# Side-chain edits in a nanobody designed against an mRNA interferase

The target is an mRNA interferase from the Patescibacteria group.

Target sequence: MKPGDIWIVHIPELGTHEQSGVRPAVIVASVTKTIVTIIPCTSNKAALRFPFTLSITPTEKNGLTSTSIALIFHIRAIDTSLLKKKAGELSKKDFASIKKEARKLIG

Starting nanobody, numbered sequentially: QVQLQESGGGLVQAGGSLRLSCAASGSDLSDAVMGWYRQAPGKQREFVAISAYLLIKYAGSVKGRFTISRDNAKNTVYLQMNSLEPEDTAVYYCNVFTMDDDYWGQGTQVTVSA

Backbone model:
């Protein structure tokens, strides 16, 4: 797995539904063999009202099945055991946009 | 499901202070985005403040006067409102976003008299 990959991840207890926390995430960086920094995504369009969010359109390469909202303000480190399946890879343009917003958050 | 209980509204003179509270019942909400919005008569609901994992943001009109804070152990978000002005008169709504769902309180009235 490498920066810009999209993986299906299980992030427990971010929602109230039975299957909550299973969602696409953008891989930002590998910290160790067992720790990775990710940005989780949601299909809930209400998230777009928040700053540090970006819409990602599905492509053949990124493996998304619907428009996904990257929740850049939720950037976090997780154990790699929570990475379930590789969905695809972001375009260079989309990943650059995500990194640009993440730099603004961390300034 | 998440239920929201707002409190702390009321009548205050210009220059005064109020503290709003919004207690959320349910699961651990430490990762939720919690925030405040307000709606004056005849106007659309507008953003006031949000608190999330790495983000606190205020509307420009309240920056420096209002402070959002939260107590994750109590699933509670607060809005400390100082230097209140008549233009701050509105119904204030608590909002909790959990990624899956978007929850709104019933609102609490804040009235600032000249």
């Amino acid at each position: 797995m490498k920066p810009g990959d999209i993986w299906i991840v299980h992030i427990p207890e971010l929602g109230t539904h039975e299957q909550s926390g299973v969602r696409p995430a953008v891989i930002v960086a590998s910290v160790t063999k067992t720790i990775v920094t990710i940005i989780p995504c949601t299909s809930n369009k209400a998230a777009l009202r928040f700053p540090f969010t970006l819409s990602i359109t599905p492509t053949e390469k990124n493996g998304l099945t619907s428009t996904s909202i990257a929740l850049i303000f939720h950037i976090r480190a997780i154990d790699t055991s929570l990475l379930k399946k590789k969905a695809g890879e972001l375009s260079k343009k989309d990943f650059a946009s995500i990194k640009k917003e993440a730099r603004k958050l961390i300034g | 499901q998440v239920q929201l209980q707002e409190s702390g509204g009321g009548l205050v003179q210009a220059g005064g202070s109020l503290r709003l509270s919004c207690a959320a019942s349910g699961s651990d909400l430490s990762d939720a985005v919690m925030g405040w919005y307000r709606q004056a008569p005849g106007k659309q609901r507008e953003f006031v403040a949000i608190s999330a994992y790495l983000l606190i943001k205020y509307a420009g009109s309240v920056k420096g006067r209002f402070t959002i804070s939260r107590d994750n152990a109590k699933n509670t978000v607060y809005l400390q409102m100082n230097s209140l002005e008549p233009e701050d008169t509105a119904v204030y709504y608590c909002n909790v976003f959990t990624m899956d769902d978007d929850y709104w309180g019933q609102g609490t009235q804040v009235t600032v008299s000249a």

Nothing here was measured in a laboratory: structures and outcomes alike are computed predictions.

## 1. Candidate p.Ala52Leu + p.Lys57Phe

Both edits lie in the binder's CDR2, where Ala52 touches target Phe73 and Lys57 rests against target Pro51. The resulting complex is likely tighter than with the starting design. The new residues keep those partners, perhaps with better nonpolar packing. Binder Tyr53 gains hydrogen bonds to target His74 and Arg76, and binder Asp100 to target Thr42. Neither edit can be credited alone, and the pair carries forward in the parent, the best design so far.

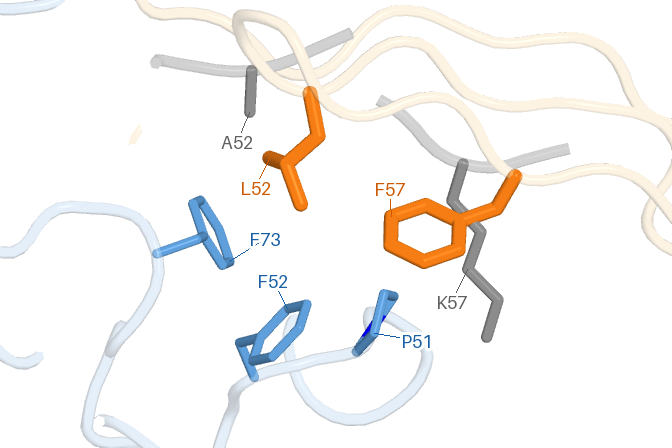
Edits p.Ala52Leu + p.Lys57Phe beside target Pro51, Phe52 and Phe73, with old side chains gray, new ones orange and target residues blue. Only one of the repeated predictions is pictured each time, with dashes for its possible hydrogen bonds; a bond that most other predictions lack is treated as absent in the text.

## 2. Candidate p.Asp102Val

Asp102, in the binder's CDR3, forms a salt bridge with target Arg49. When introduced into the parent, valine is predicted to impair binding severely. No reliable bound arrangement emerges. Valine cannot pair with arginine, which suggests that the salt bridge helps anchor the loop.

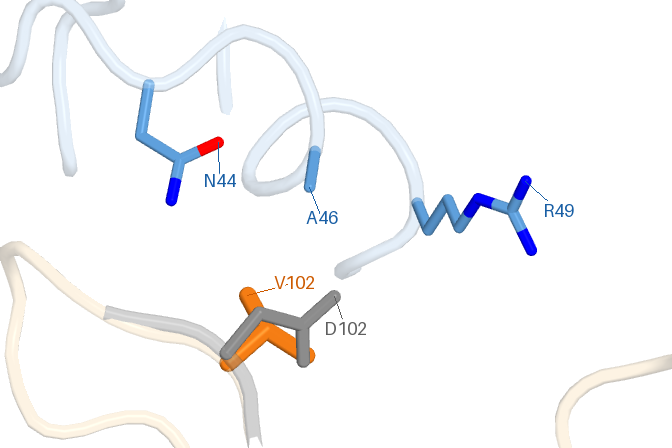
Edit p.Asp102Val near target Asn44, Ala46 and Arg49.

## 3. Candidate p.Phe97Leu

The ring of binder Phe97, in CDR3, lies against target Asn44, Ala47 and Phe50. Leucine greatly weakens predicted binding, and the binder cannot be placed with confidence. Hydrophobicity alone seems insufficient here, since leucine lacks the broad, flat face of the ring.

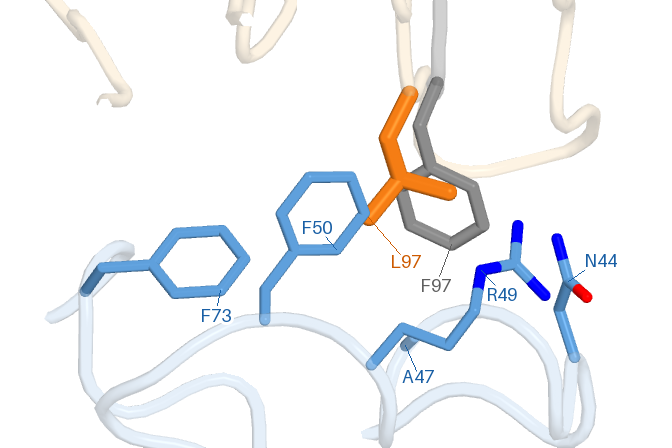
Edit p.Phe97Leu near target Asn44, Ala47 and Phe50.

## 4. Candidate p.Asp31Ser + p.Phe97Tyr

Binder Asp31, in CDR1, touches target Leu14 and pairs with target Arg76, while binder Phe97 sits as just described. In the computational screen, these edits are predicted to weaken binding sharply. Ser31 only grazes the target, whereas Tyr97 keeps the ring's contacts and adds target Ala46. The lost salt bridge or a poorly accommodated hydroxyl could be responsible.

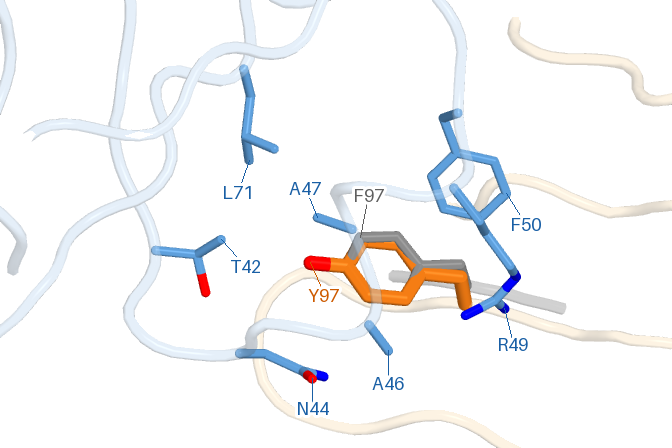
Edit p.Phe97Tyr near target Asn44, Ala46, Ala47 and Phe50.

## 5. Candidate p.Leu52Phe + p.Asp102Arg

Binder Leu52 touches target Phe73, and binder Asp102 pairs with target Arg49. The complex bearing both edits is likely much looser than with the parent, and its geometry is uncertain. Arg102 would bring positive charge toward Arg49, a plausible cause, although the larger ring at position 52 may contribute.

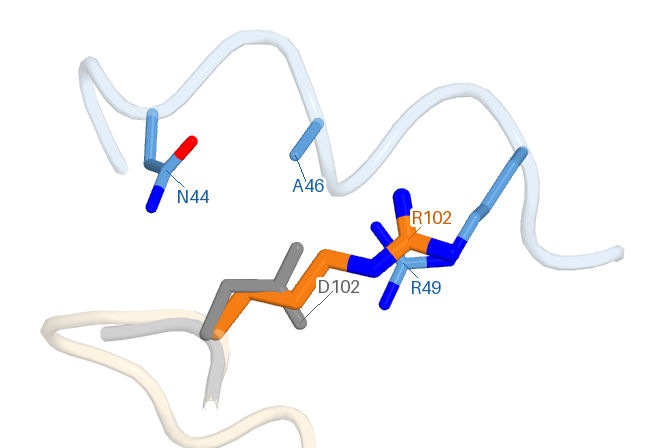
Edit p.Asp102Arg, overlaid on the parent's pose, near target Asn44, Ala46 and Arg49.

## 6. Candidate p.Tyr103Thr

Binder Tyr103, in CDR3, only brushes target Thr16 and His17. When introduced into the parent, threonine is expected to impair binding. It makes no persistent contact, and binder Asp100 trades its hydrogen bonds with target Thr42 and Asn44 for ones with Thr16 and Ser20. Tyrosine may therefore act indirectly, by supporting the loop's shape.

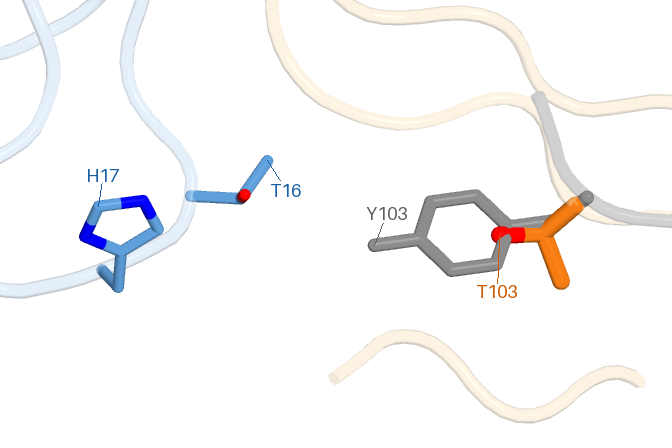
Edit p.Tyr103Thr near target Thr16 and His17.

## 7. Candidate p.Ser27Gly + p.Asp28Ile

In the binder's CDR1, Ser27 grazes target Thr16 and Asp28 has no stable partner. The edits have essentially no effect on predicted binding. Neither new residue engages the target steadily, so this stretch appears peripheral. The parent is retained.

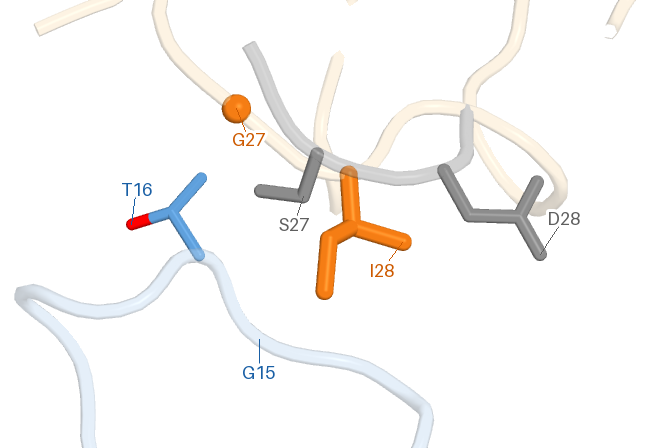
Edits p.Ser27Gly + p.Asp28Ile near target Gly15 and Thr16.

## 8. Candidate p.Tyr53Leu

Binder Tyr53, in CDR2, lies against target Phe73 and His74 and hydrogen-bonds to His74 and Arg76. In the screen, leucine is predicted to strengthen binding. It keeps the packing without the hydrogen bonds, while binder Leu52 reaches target Phe50 and binder Asp102 reaches target Ala46. The smaller side chain may let the binder seat more closely. This candidate becomes the parent.

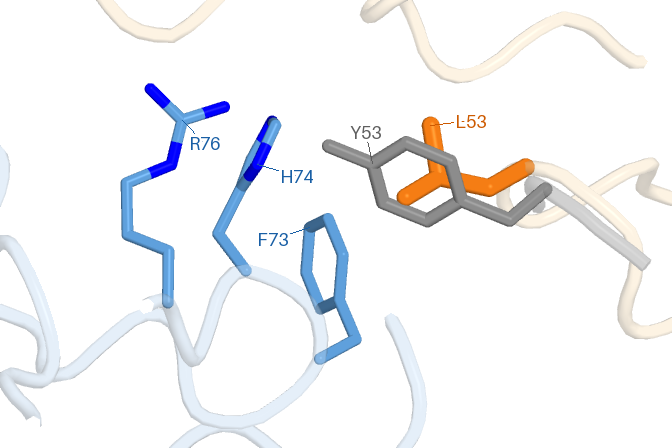
Edit p.Tyr53Leu near target Phe73, His74 and Arg76.

## 9. Candidate p.Met99Trp

Binder Met99, in CDR3, sits among target Leu14, Arg23, Pro40, Leu71 and His74, its backbone hydrogen-bonded to Thr42. The complex with tryptophan here is likely tighter than with the parent. Trp99 keeps these contacts except Leu14, now met by binder Asp28, and extends to target Ile11, Glu13 and Arg76. The large indole probably fills the site more completely. The edit is carried forward.

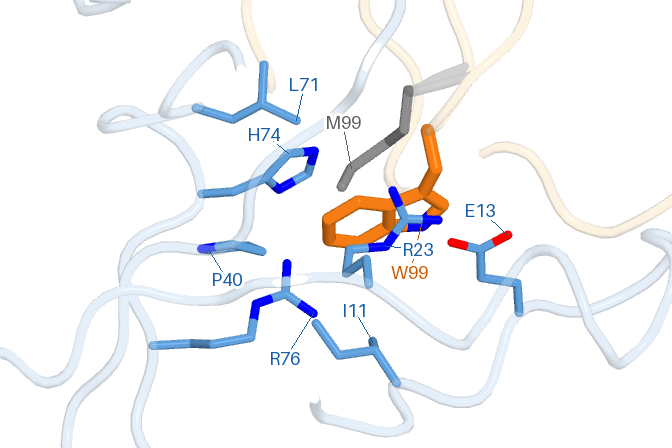
Edit p.Met99Trp among target Ile11, Glu13, Arg23, Pro40, Leu71, His74 and Arg76.

## 10. Candidate p.Trp99Glu

Binder Trp99 spans the target's surface from Ile11 and Pro40 to His74 and Arg76. When introduced here, glutamate is predicted to impair binding greatly. It gains a salt bridge to target Arg23 and a hydrogen bond to His74, but loses Ile11, Glu13, Pro40 and Arg76. The polar gains apparently cannot repay the lost packing and the cost of burying a charge.

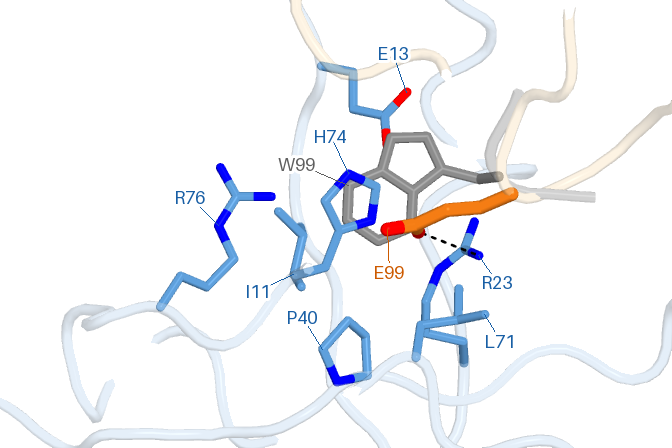
Edit p.Trp99Glu among target Ile11, Arg23, Pro40, His74 and Arg76.

## 11. Candidate p.Asp100Thr

Binder Asp100, in CDR3, pairs with target Arg23 and hydrogen-bonds to Thr42 and, through its backbone, Asn44. It also lies near the like-charged target Glu13. Threonine markedly weakens predicted binding. It hydrogen-bonds to Glu13 and keeps the backbone bond, but loses Arg23 and Thr42. Those interactions seem to outweigh any repulsion from Glu13.

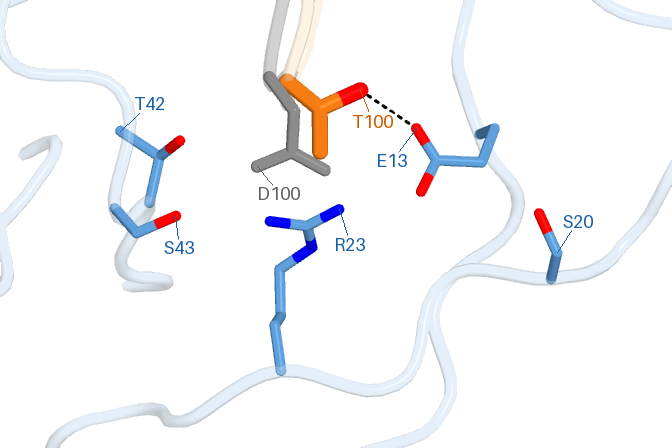
Edit p.Asp100Thr near target Glu13, Arg23 and Thr42.

## 12. Candidate p.Leu55Phe + p.Trp99Lys

Binder Leu55, in CDR2, touches target Phe52, and binder Trp99 occupies the site around target Pro40 and Leu71. In the screen, the pair is predicted to weaken binding substantially. Phe55 moves to target Leu105, while Lys99 turns toward target Glu13, Leu14, Gly15 and Thr16. A site flanked by arginines probably disfavors lysine, though the edits' effects cannot be separated.

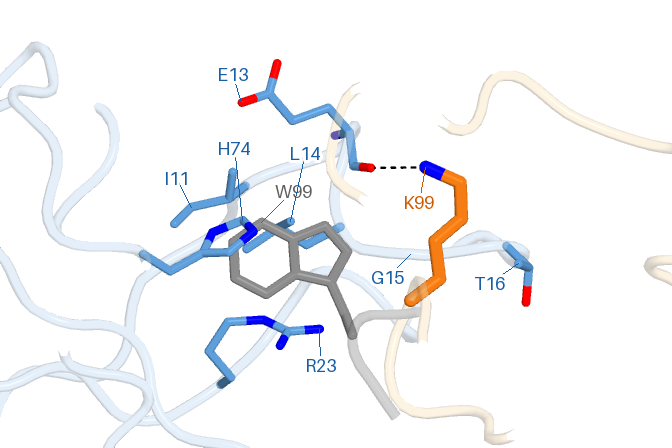
Edit p.Trp99Lys near target Glu13, Leu14, Gly15, Thr16 and Arg23.

## 13. Candidate p.Val33Trp + p.Trp99Ala

Binder Val33, in CDR1, contacts target Phe50 and Phe73, and binder Trp99 fills the site beside target Leu71. The edited complex is likely looser than with the parent. Trp33 adds target Pro51, but binder Leu52 loses both Phe50 and Pro51. Ala99 keeps the backbone bond to target Thr42 and otherwise touches only Leu14. Crowding at 33 and vacant space at 99 are both plausible costs.

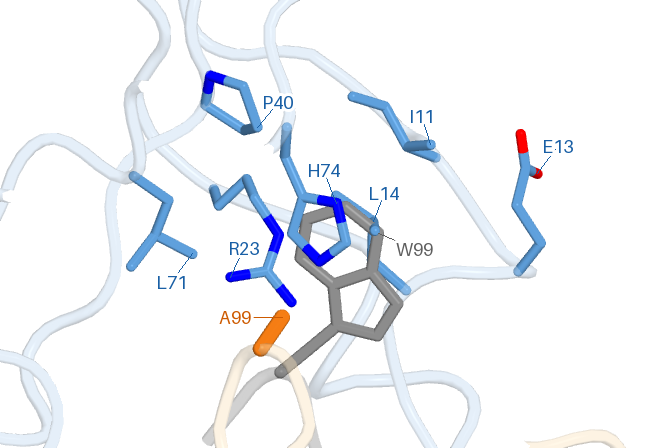
Edit p.Trp99Ala near target Leu14, Pro40, Leu71 and His74.

## 14. Candidate p.Leu52Ala

Binder Leu52 now rests against target Phe50, Pro51 and Phe73. When reintroduced, the original alanine is expected to impair binding severely. It reaches only Phe73, which binder Leu53 no longer touches. In this background, leucine's bulk appears necessary to cover the target's hydrophobic patch.

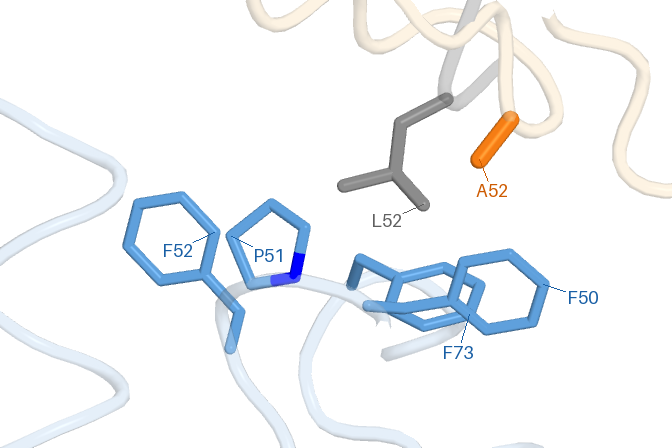
Edit p.Leu52Ala near target Phe50, Pro51 and Phe73.

## 15. Candidate p.Phe57Asp + p.Asp102Leu

Binder Phe57 covers target Pro51 and Phe52, while binder Asp102 touches target Ala46 and pairs with Arg49. Together the edits greatly weaken predicted binding, leaving no dependable model of the complex. Either could be at fault, since one brings charge to a nonpolar surface and the other removes a salt bridge.

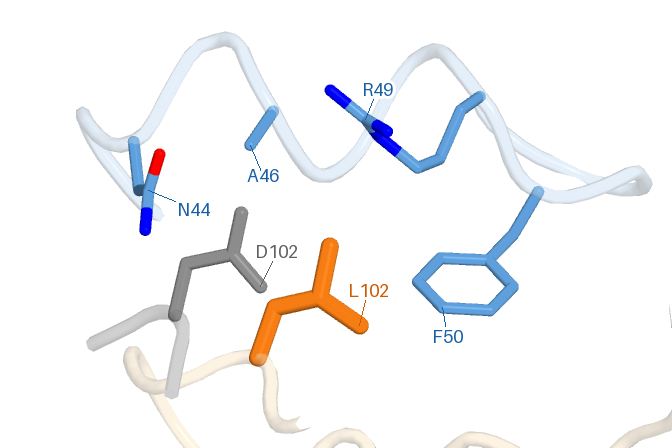
Edit p.Asp102Leu near target Asn44, Ala46 and Arg49.

## 16. Candidate p.Asp31Trp + p.Asp101Glu

Binder Asp31 pairs with target Arg76, leans on His74 and hydrogen-bonds to it through the backbone. Binder Asp101, in CDR3, merely skims target Asn44. In the screen, the edits are predicted to weaken binding. Trp31 only brushes target Leu14 and His74, and Glu101 has no lasting partner. The lost interactions at 31 are the likelier cause, although that edit is not tested alone.

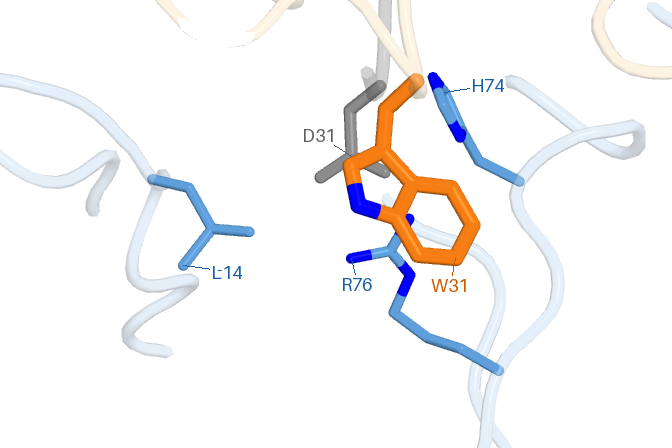
Edit p.Asp31Trp near target Leu14, His74 and Arg76.

## What the predictions favor

The best design overall is candidate 9, carrying p.Ala52Leu + p.Tyr53Leu + p.Lys57Phe + p.Met99Trp. It is predicted to bind far better than the starting nanobody, through a confidently modelled interface.

Final sequence: QVQLQESGGGLVQAGGSLRLSCAASGSDLSDAVMGWYRQAPGKQREFVAISLLLLIFYAGSVKGRFTISRDNAKNTVYLQMNSLEPEDTAVYYCNVFTWDDDYWGQGTQVTVSA

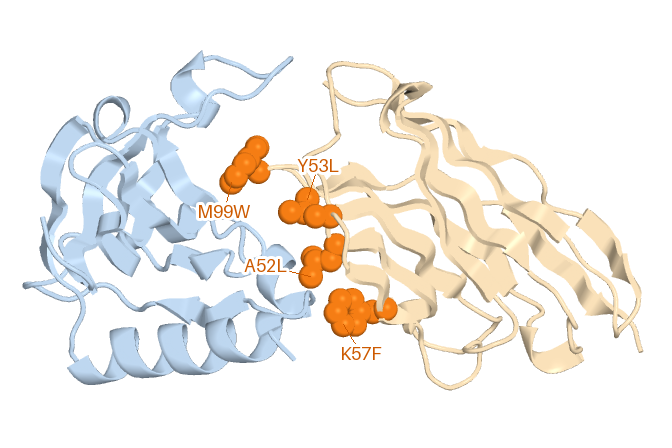
The final complex, with the target pale blue, the binder pale orange and side chains that differ from the start as orange spheres.

The predictions favor nonpolar coverage of target Phe50, Pro51, Phe52 and Phe73, supplied by binder Val33, Leu52, Leu53, Leu55 and Phe57. In CDR3, they favor phenylalanine at 97 against target Phe50 and a large aromatic, tryptophan, at 99 beside target Pro40 and Leu71.

Around these contacts, the target's arginines suit acidic partners: binder Asp100 for Arg23, Asp102 for Arg49 and, less certainly, Asp31 for Arg76. The predictions argue against removing these charges, shrinking residues 52 or 97, placing a charge at 99, or replacing Tyr103 with threonine despite its slight contact.